Q: The target is a DUF4376 domain-containing protein from Phenylobacterium deserti.

Target sequence: MPQPFEAFRRRKLAEVNAAYAEYLAKGFPTAPFEGEPEPETLQCRHDTDRTNWISLQIACFATRDAGLEGELIPAPGIRCTSNRMYRITYGDALARLWVLFDQANAAQANFWRLKDAVRDCPTRQALNDIDLSEGWP

Starting binder sequence: DIDFSNFDYSSMSDRERRRFIKAAKRLLEKDPDEFYEEVKKAKRGGAKRRDLLKLLADMMYVFVFDDDFSSFSLRKFAVLKRAMRLLA

A: Every structure and outcome here is a computed prediction, not a measurement.

Q: In the binder, is Leu53→Phe + Phe63→Glu + Ser70→Gln predicted to gain affinity?

A: No, predicted affinity is about unchanged, so the starting design remains the running best. In helix 3, Leu53 only grazes the target's Leu68, while the larger Phe also reaches its Ala62 and Ala66. Positions 63 and 70 make no steady contact before or after. The extra packing brings no net benefit here.

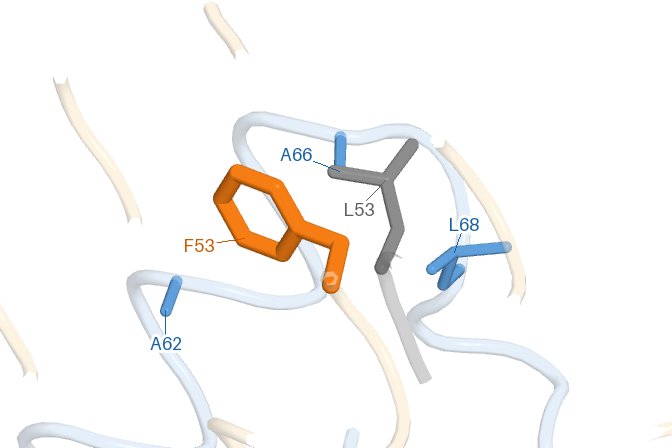
Leu53→Phe beside the target's Ala62, Ala66 and Leu68, with the old side chain gray, the new one orange and target residues blue. These views use one predicted model apiece and draw its polar contacts as dashes; only those that persist from model to model count as bonds in the text.

Q: What verdict would you give Arg18→Glu + Asp58→Pro?

A: Very unfavourable; predicted binding drops sharply, and no reliable pose emerges. Arg18 only skims the target's Ala75, but Asp58 lies against its Pro74 and hydrogen-bonds to its Tyr90. Proline cannot make that side-chain bond and may distort helix 3, making it the likelier culprit.

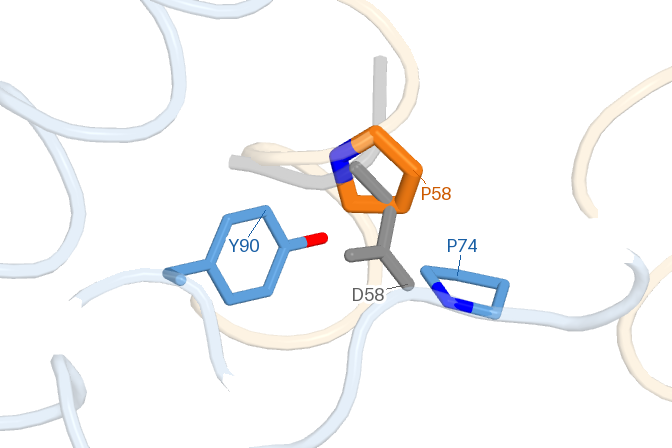
Asp58→Pro near the target's Pro74 and Tyr90.

Q: True or false: Lys54→Phe + Asp58→His would outperform the running best.

A: False, it is predicted to underperform badly, with no dependable placement. Lys54 normally rests against the target's Glu71 and hydrogen-bonds to the backbone of its Leu72. Phe cannot donate that bond, and His may fit poorly where Asp58 meets the target's Tyr90.

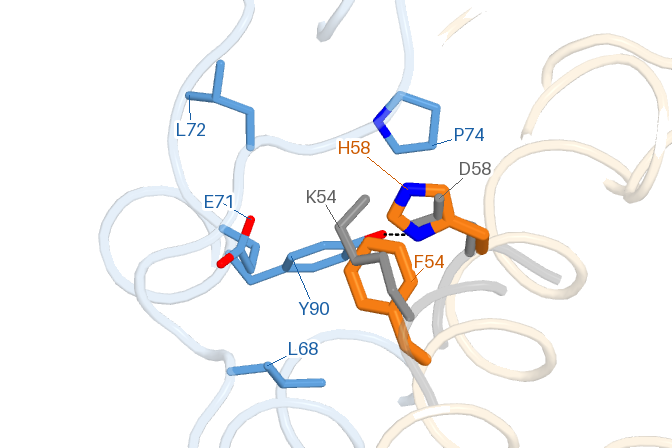
Lys54→Phe + Asp58→His with the target's Glu71, Leu72, Pro74 and Tyr90.

Q: Characterise the predicted outcome of Arg50→Phe + Phe63→Met + Phe77→Trp.

A: Impaired binding is expected. Phe50, in helix 3, still touches the target's Leu68 and Glu71 but loses arginine's salt bridge to the latter. In helix 4, Trp77 adds the target's Ser55 to its Ile58 contact, while the binder's Met60 loses Ile58, perhaps through crowding. Position 63 stays uninvolved.

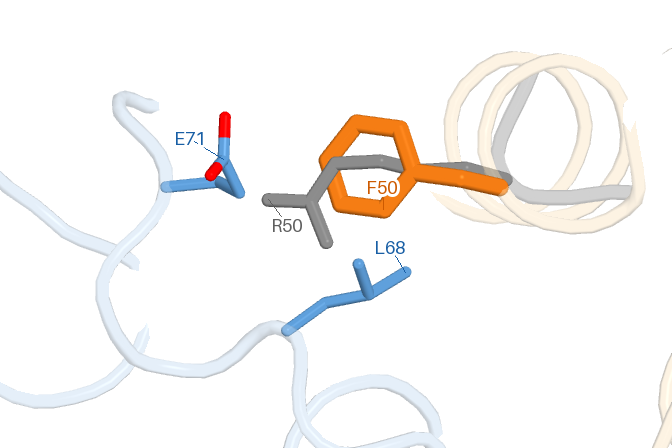
Arg50→Phe beside the target's Leu68 and Glu71.

Q: Does Asp14→Gln + Ala57→Met strengthen or weaken the modelled complex?

A: It weakens it greatly, leaving no convincing pose. Asp14, in helix 1, forms a salt bridge with the target's Arg87, which neutral Gln cannot. Ala57, in helix 3, just brushes the target's Ala59, Thr63 and Tyr90, where Met may lack room. Either could be responsible.

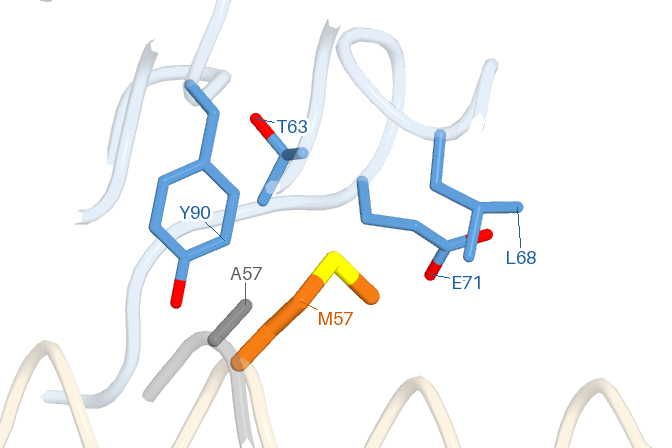
Ala57→Met among the target's Thr63, Leu68, Glu71 and Tyr90.

Q: Would Ala57→Met + Phe72→Tyr be expected to raise affinity?

A: No, predicted affinity falls steeply, again without a reliable pose. Phe72 is a loop residue with no steady target contact. Met57 recurs in both collapses, which suggests this spot needs a small side chain, though the mutation is not tested alone.

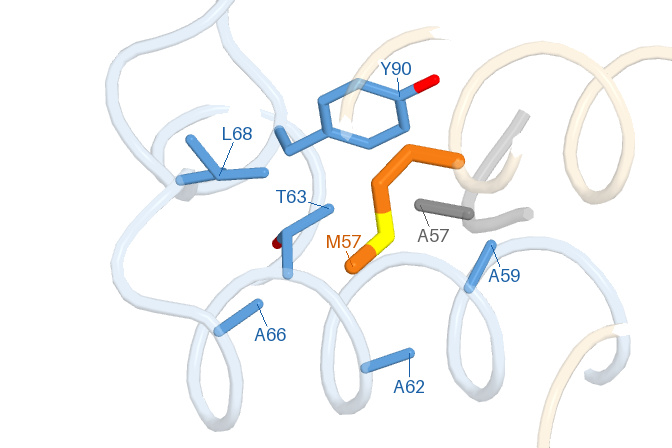
Ala57→Met near the target's Ala59, Ala62, Thr63 and Tyr90.

Q: What is the verdict on Asp14→Trp + Phe65→Asp?

A: Neutral; predicted binding is about flat. Trp14 gives up the salt bridge but spreads across the target's Pro74, Ala75 and Arg87, so packing may compensate for charge. Neither residue at binder position 65 makes steady contact in these poses.

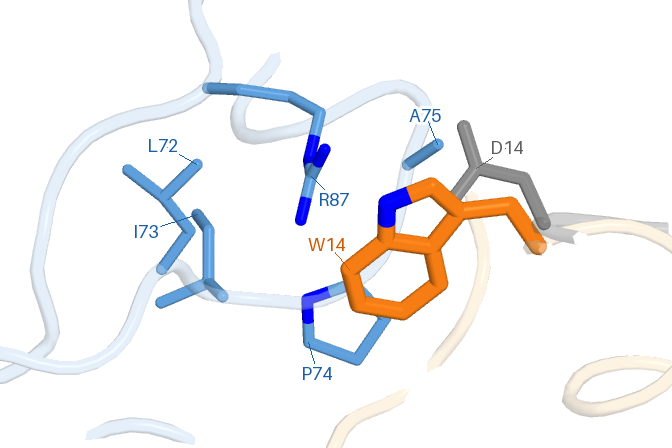
Asp14→Trp beside the target's Pro74, Ala75 and Arg87.

Q: True or false: Asp14→Tyr + Phe77→Tyr would beat the running best.

A: False, it is predicted to do far worse, and its placement is uncertain. Tyr14 cannot form the salt bridge to the target's Arg87, and Tyr77 adds a hydroxyl near its nonpolar Ile58. Since Trp14 was tolerated, lost charge alone is an incomplete explanation.

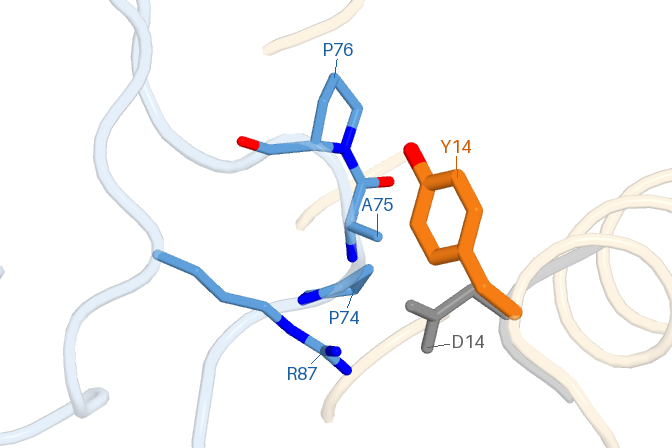
Asp14→Tyr, laid onto the earlier design's pose, near the target's Pro74, Ala75 and Arg87.

Q: How would you characterise Met60→Trp + Tyr61→Ile + Phe63→Tyr?

A: Predicted binding is impaired. All three lie in helix 3. Trp60 keeps the target's Ile58 and Ala59, loses its Ala62, and hydrogen-bonds to its Ser55 backbone. Ile61 retains the target's Leu56 and Pro74 and adds its Ala59 and Tyr90, while position 63 remains out of contact. These contacts do not readily explain the decline.

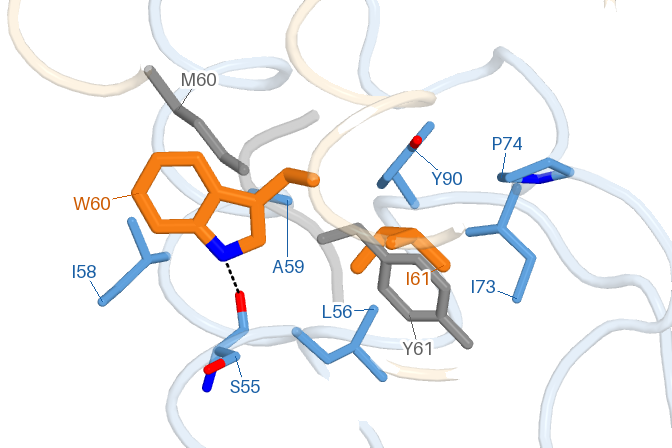
Met60→Trp + Tyr61→Ile among the target's Ser55, Leu56, Ile58, Ala59 and Pro74.

Q: Does Asp14→Glu + Arg50→Lys strengthen or weaken the predicted complex?

A: It strengthens it in the prediction, and both mutations carry forward as the new running best. Glu14 keeps the salt bridge to the target's Arg87. Lys50 stays against its Leu68 but leaves its Glu71, so that salt bridge seems dispensable. The binder's Lys54 and Ala57 now settle against the target's Tyr90, and Ala57 against its Ala59 too. A subtle reseating of helix 3 may help, but neither mutation can take sole credit.

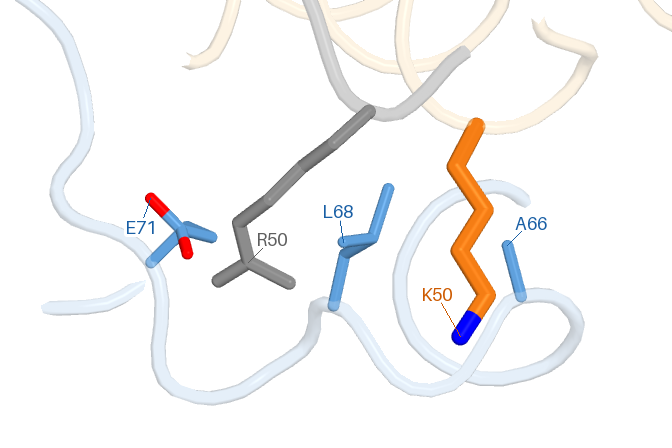
Arg50→Lys near the target's Ala66, Leu68 and Glu71.

Q: Is Lys54→Arg + Phe65→His a predicted gain in affinity?

A: No, it reduces predicted affinity. Arg54 gains a salt bridge with the target's Glu71 but loses its Tyr90 and the bond to its Leu72 backbone. Phe65, which in the running best nestles against the target's Trp53 and Leu56, becomes a His that meets its Pro76 instead. The binder's Asp67 also loses a salt bridge to the target's Arg79. The new charge pair apparently cannot repay these losses.

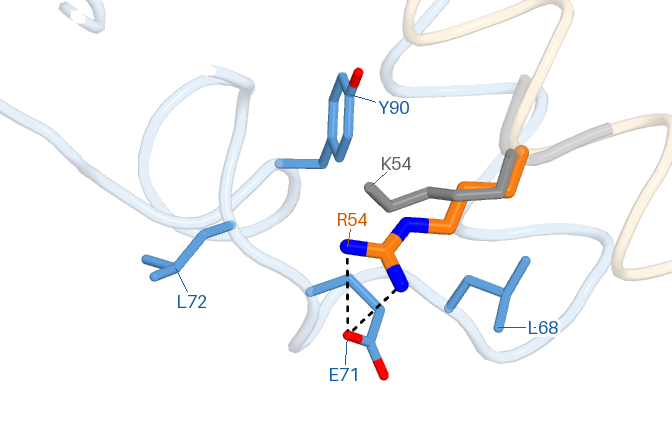
Lys54→Arg with the target's Glu71, Leu72 and Tyr90.

Q: What verdict does Glu14→Leu + Leu53→Lys receive?

A: Strongly unfavourable; predicted binding plunges, and no trustworthy pose remains. Leu14 cannot pair with the target's Arg87, and Lys53 puts a charge where leucine lightly touched its nonpolar Ala66. Both could contribute.

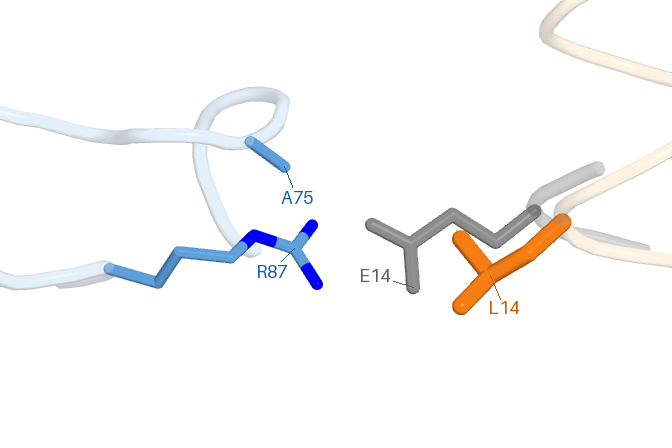
Glu14→Leu near the target's Ala75 and Arg87.

Q: True or false: Arg18→Phe + Phe65→Asn would improve on the running best.

A: False, it is predicted to fall far short. Phe18 loses arginine's faint contact with the target's Ala75. Asn65 abandons the target's Trp53 and Leu56, only skimming its Pro76 and Gly77, and the binder's Asp67 again loses its salt bridge. In this pose, that hydrophobic patch seems to favor Phe.

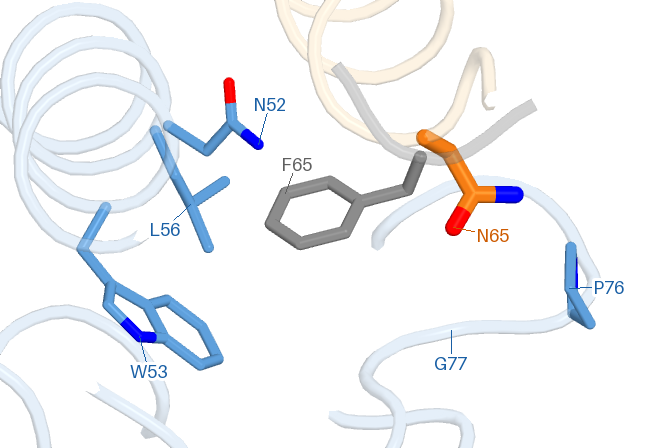
Phe65→Asn near the target's Trp53, Leu56, Pro76 and Gly77.

Q: Characterise the expected outcome of Ser11→Glu + Phe77→Ile.

A: Predicted binding improves, and this pair joins the running best. Loop position 11 has no steady target contact either way. Phe77 leaned on the target's Ser55 and Ile58, whereas Ile only grazes Ser55. The contacts do not explain the gain, though less bulk may suit this spot, since designs with Trp or Tyr here also fared worse.

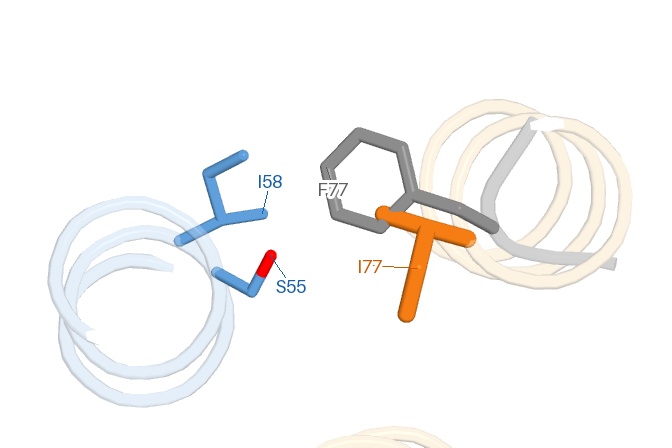
Phe77→Ile beside the target's Ser55 and Ile58.

Q: Does Val64→Ser + Met84→Phe tighten or loosen the modelled complex?

A: It is predicted to loosen it greatly. Ser64, in helix 3, keeps valine's contact with the target's Asn52 and adds hydrogen bonding to it. In helix 4, Met84 touches the target's Ala59 and Ala62, while Phe shifts to its Ile58 and Ala62. The binder's Glu14 also loses a bond to the target's Ala75 backbone. The rigid ring may fit poorly, but this pair cannot settle that.

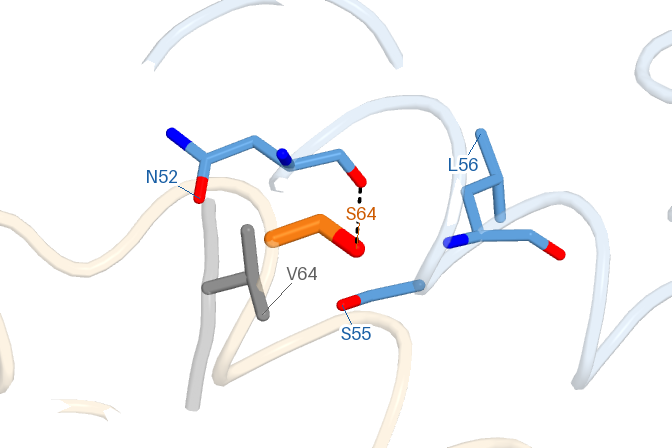
Val64→Ser near the target's Asn52, Ser55 and Leu56.

Q: Should Tyr61→Phe + Phe72→Leu + Leu74→Asp increase predicted affinity?

A: No, predicted affinity is essentially unchanged, and the running best stands. Without the hydroxyl, Phe61 loses a hydrogen bond to the target's Gly77 backbone, but keeps its Ile73 and Pro74 and adds its Leu56, Ala59, Cys60 and Tyr90. Binder positions 72 and 74 both leave the target's Thr51. Gains and losses may cancel.

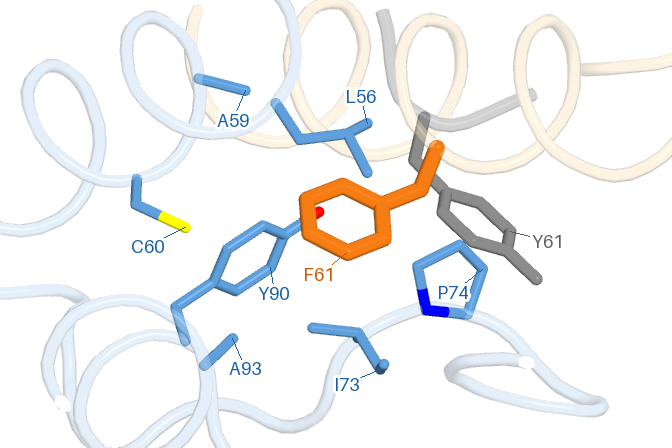
Tyr61→Phe among the target's Leu56, Ala59, Ile73, Pro74 and Tyr90.

Q: Your verdict on Ser10→Leu + Val64→Ser + Leu74→Asn?

A: Favourable; predicted binding goes up, and all three enter the running best. Loop position 10, previously out of contact, now sets a leucine against the target's Leu68, a natural hydrophobic match. Ser64 touches the target's Asn52 and hydrogen-bonds to it through its own backbone. Asn74, like leucine, only brushes the target's Thr51. Credit cannot be divided, but Ser64 is tolerated here, casting more suspicion on Phe84 in the earlier pairing.

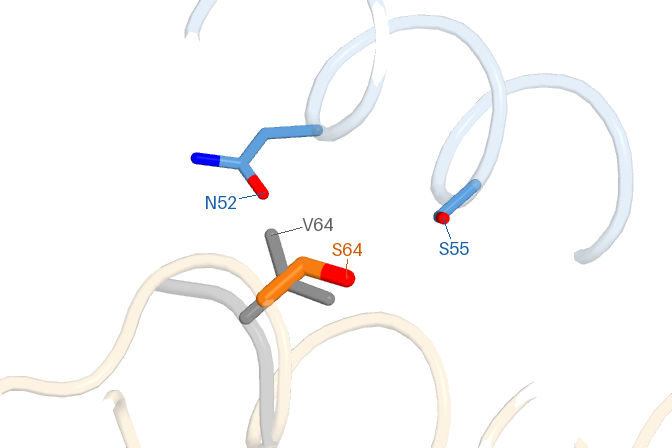
Val64→Ser beside the target's Asn52 and Ser55.

Q: True or false: Glu14→Gln + Leu53→Phe would surpass the running best.

A: False, it is predicted to trail far behind. Gln14 exchanges the salt bridge with the target's Arg87 for a hydrogen bond and loses the bond to its Ala75 backbone. Phe53 presses more fully on the target's Ala62 and Ala66. Phe53 appeared in an earlier tie, so Gln14 is the likelier cause.

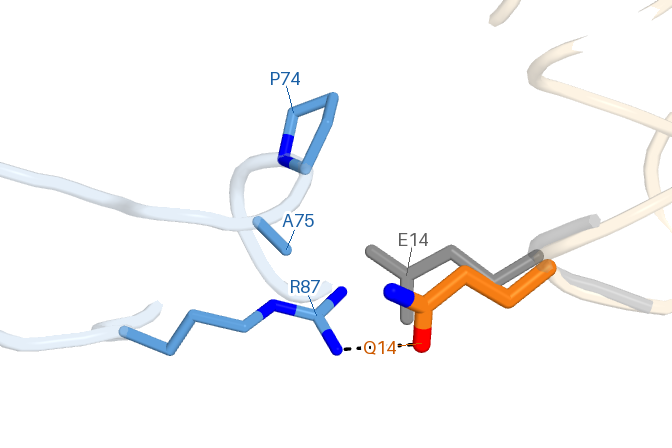
Glu14→Gln near the target's Pro74, Ala75 and Arg87.

Q: How do you characterise Arg18→Met + Lys81→Val + Met84→Phe?

A: Impaired binding, by prediction. Position 18 trades a glancing contact with the target's Ala75 for one with its Pro74. Val81, in helix 4, touches the target's Ile58 as lysine did. Phe84 again moves from the target's Ala59 to its Ile58, which the binder's Met60 loses. Crowding by the ring is plausible, though not isolated.

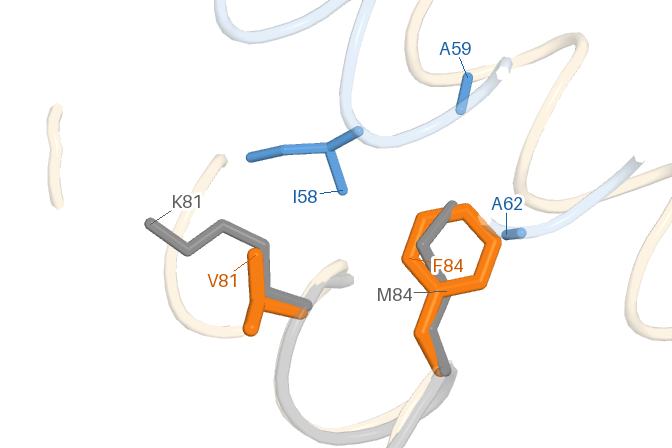
Lys81→Val + Met84→Phe with the target's Ile58, Ala59 and Ala62.

Q: Which design is best overall?

A: The one carrying Ser10→Leu + Ser11→Glu + Asp14→Glu + Arg50→Lys + Val64→Ser + Leu74→Asn + Phe77→Ile. It is predicted to bind far better than the start, with a confidently modelled interface.

Its sequence: DIDFSNFDYLEMSERERRRFIKAAKRLLEKDPDEFYEEVKKAKRGGAKRKDLLKLLADMMYVFSFDDDFSSFSNRKIAVLKRAMRLLA

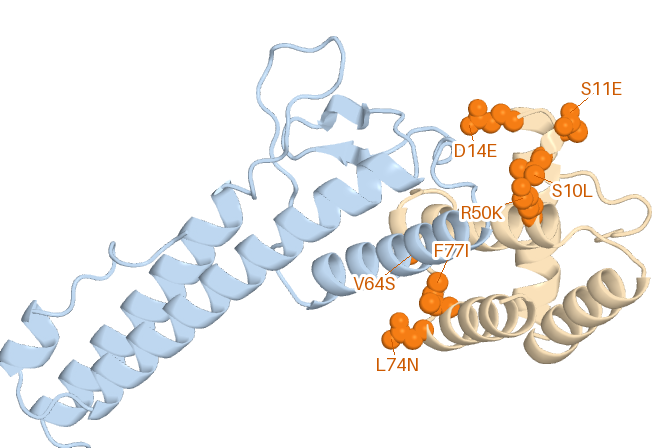
The whole final complex, with the target pale blue, the binder pale orange and side chains that differ from the start as orange spheres.

Q: What does this target want from a binder?

A: The predictions favor an interface carried by helix 3. It uses Lys54 to reach the target's Leu72 backbone, small Ala57 and hydrogen-bonding Asp58 at its Tyr90, and Met60 over its Ile58 and Ala59. An aromatic at binder position 61 covers the target's Ile73 and Pro74, Ser64 meets its Asn52, and Phe65 covers its Trp53 and Leu56.

Around that core, the predictions favor Glu14 opposite the target's Arg87, Leu10 and Lys50 against its Leu68, flexible Met84 over its Ala59 and Ala62, and the smaller Ile at binder position 77.

Because mutations came in groups, the warnings are inferences. Avoid bulk at binder positions 57, 60 and 84, replacing Lys54 or Asp58, and polar residues at 65 once it meets the hydrophobic patch. At 14, Trp is the only uncharged replacement seen in a design that holds level. Extra contacts alone do not ensure better predicted binding.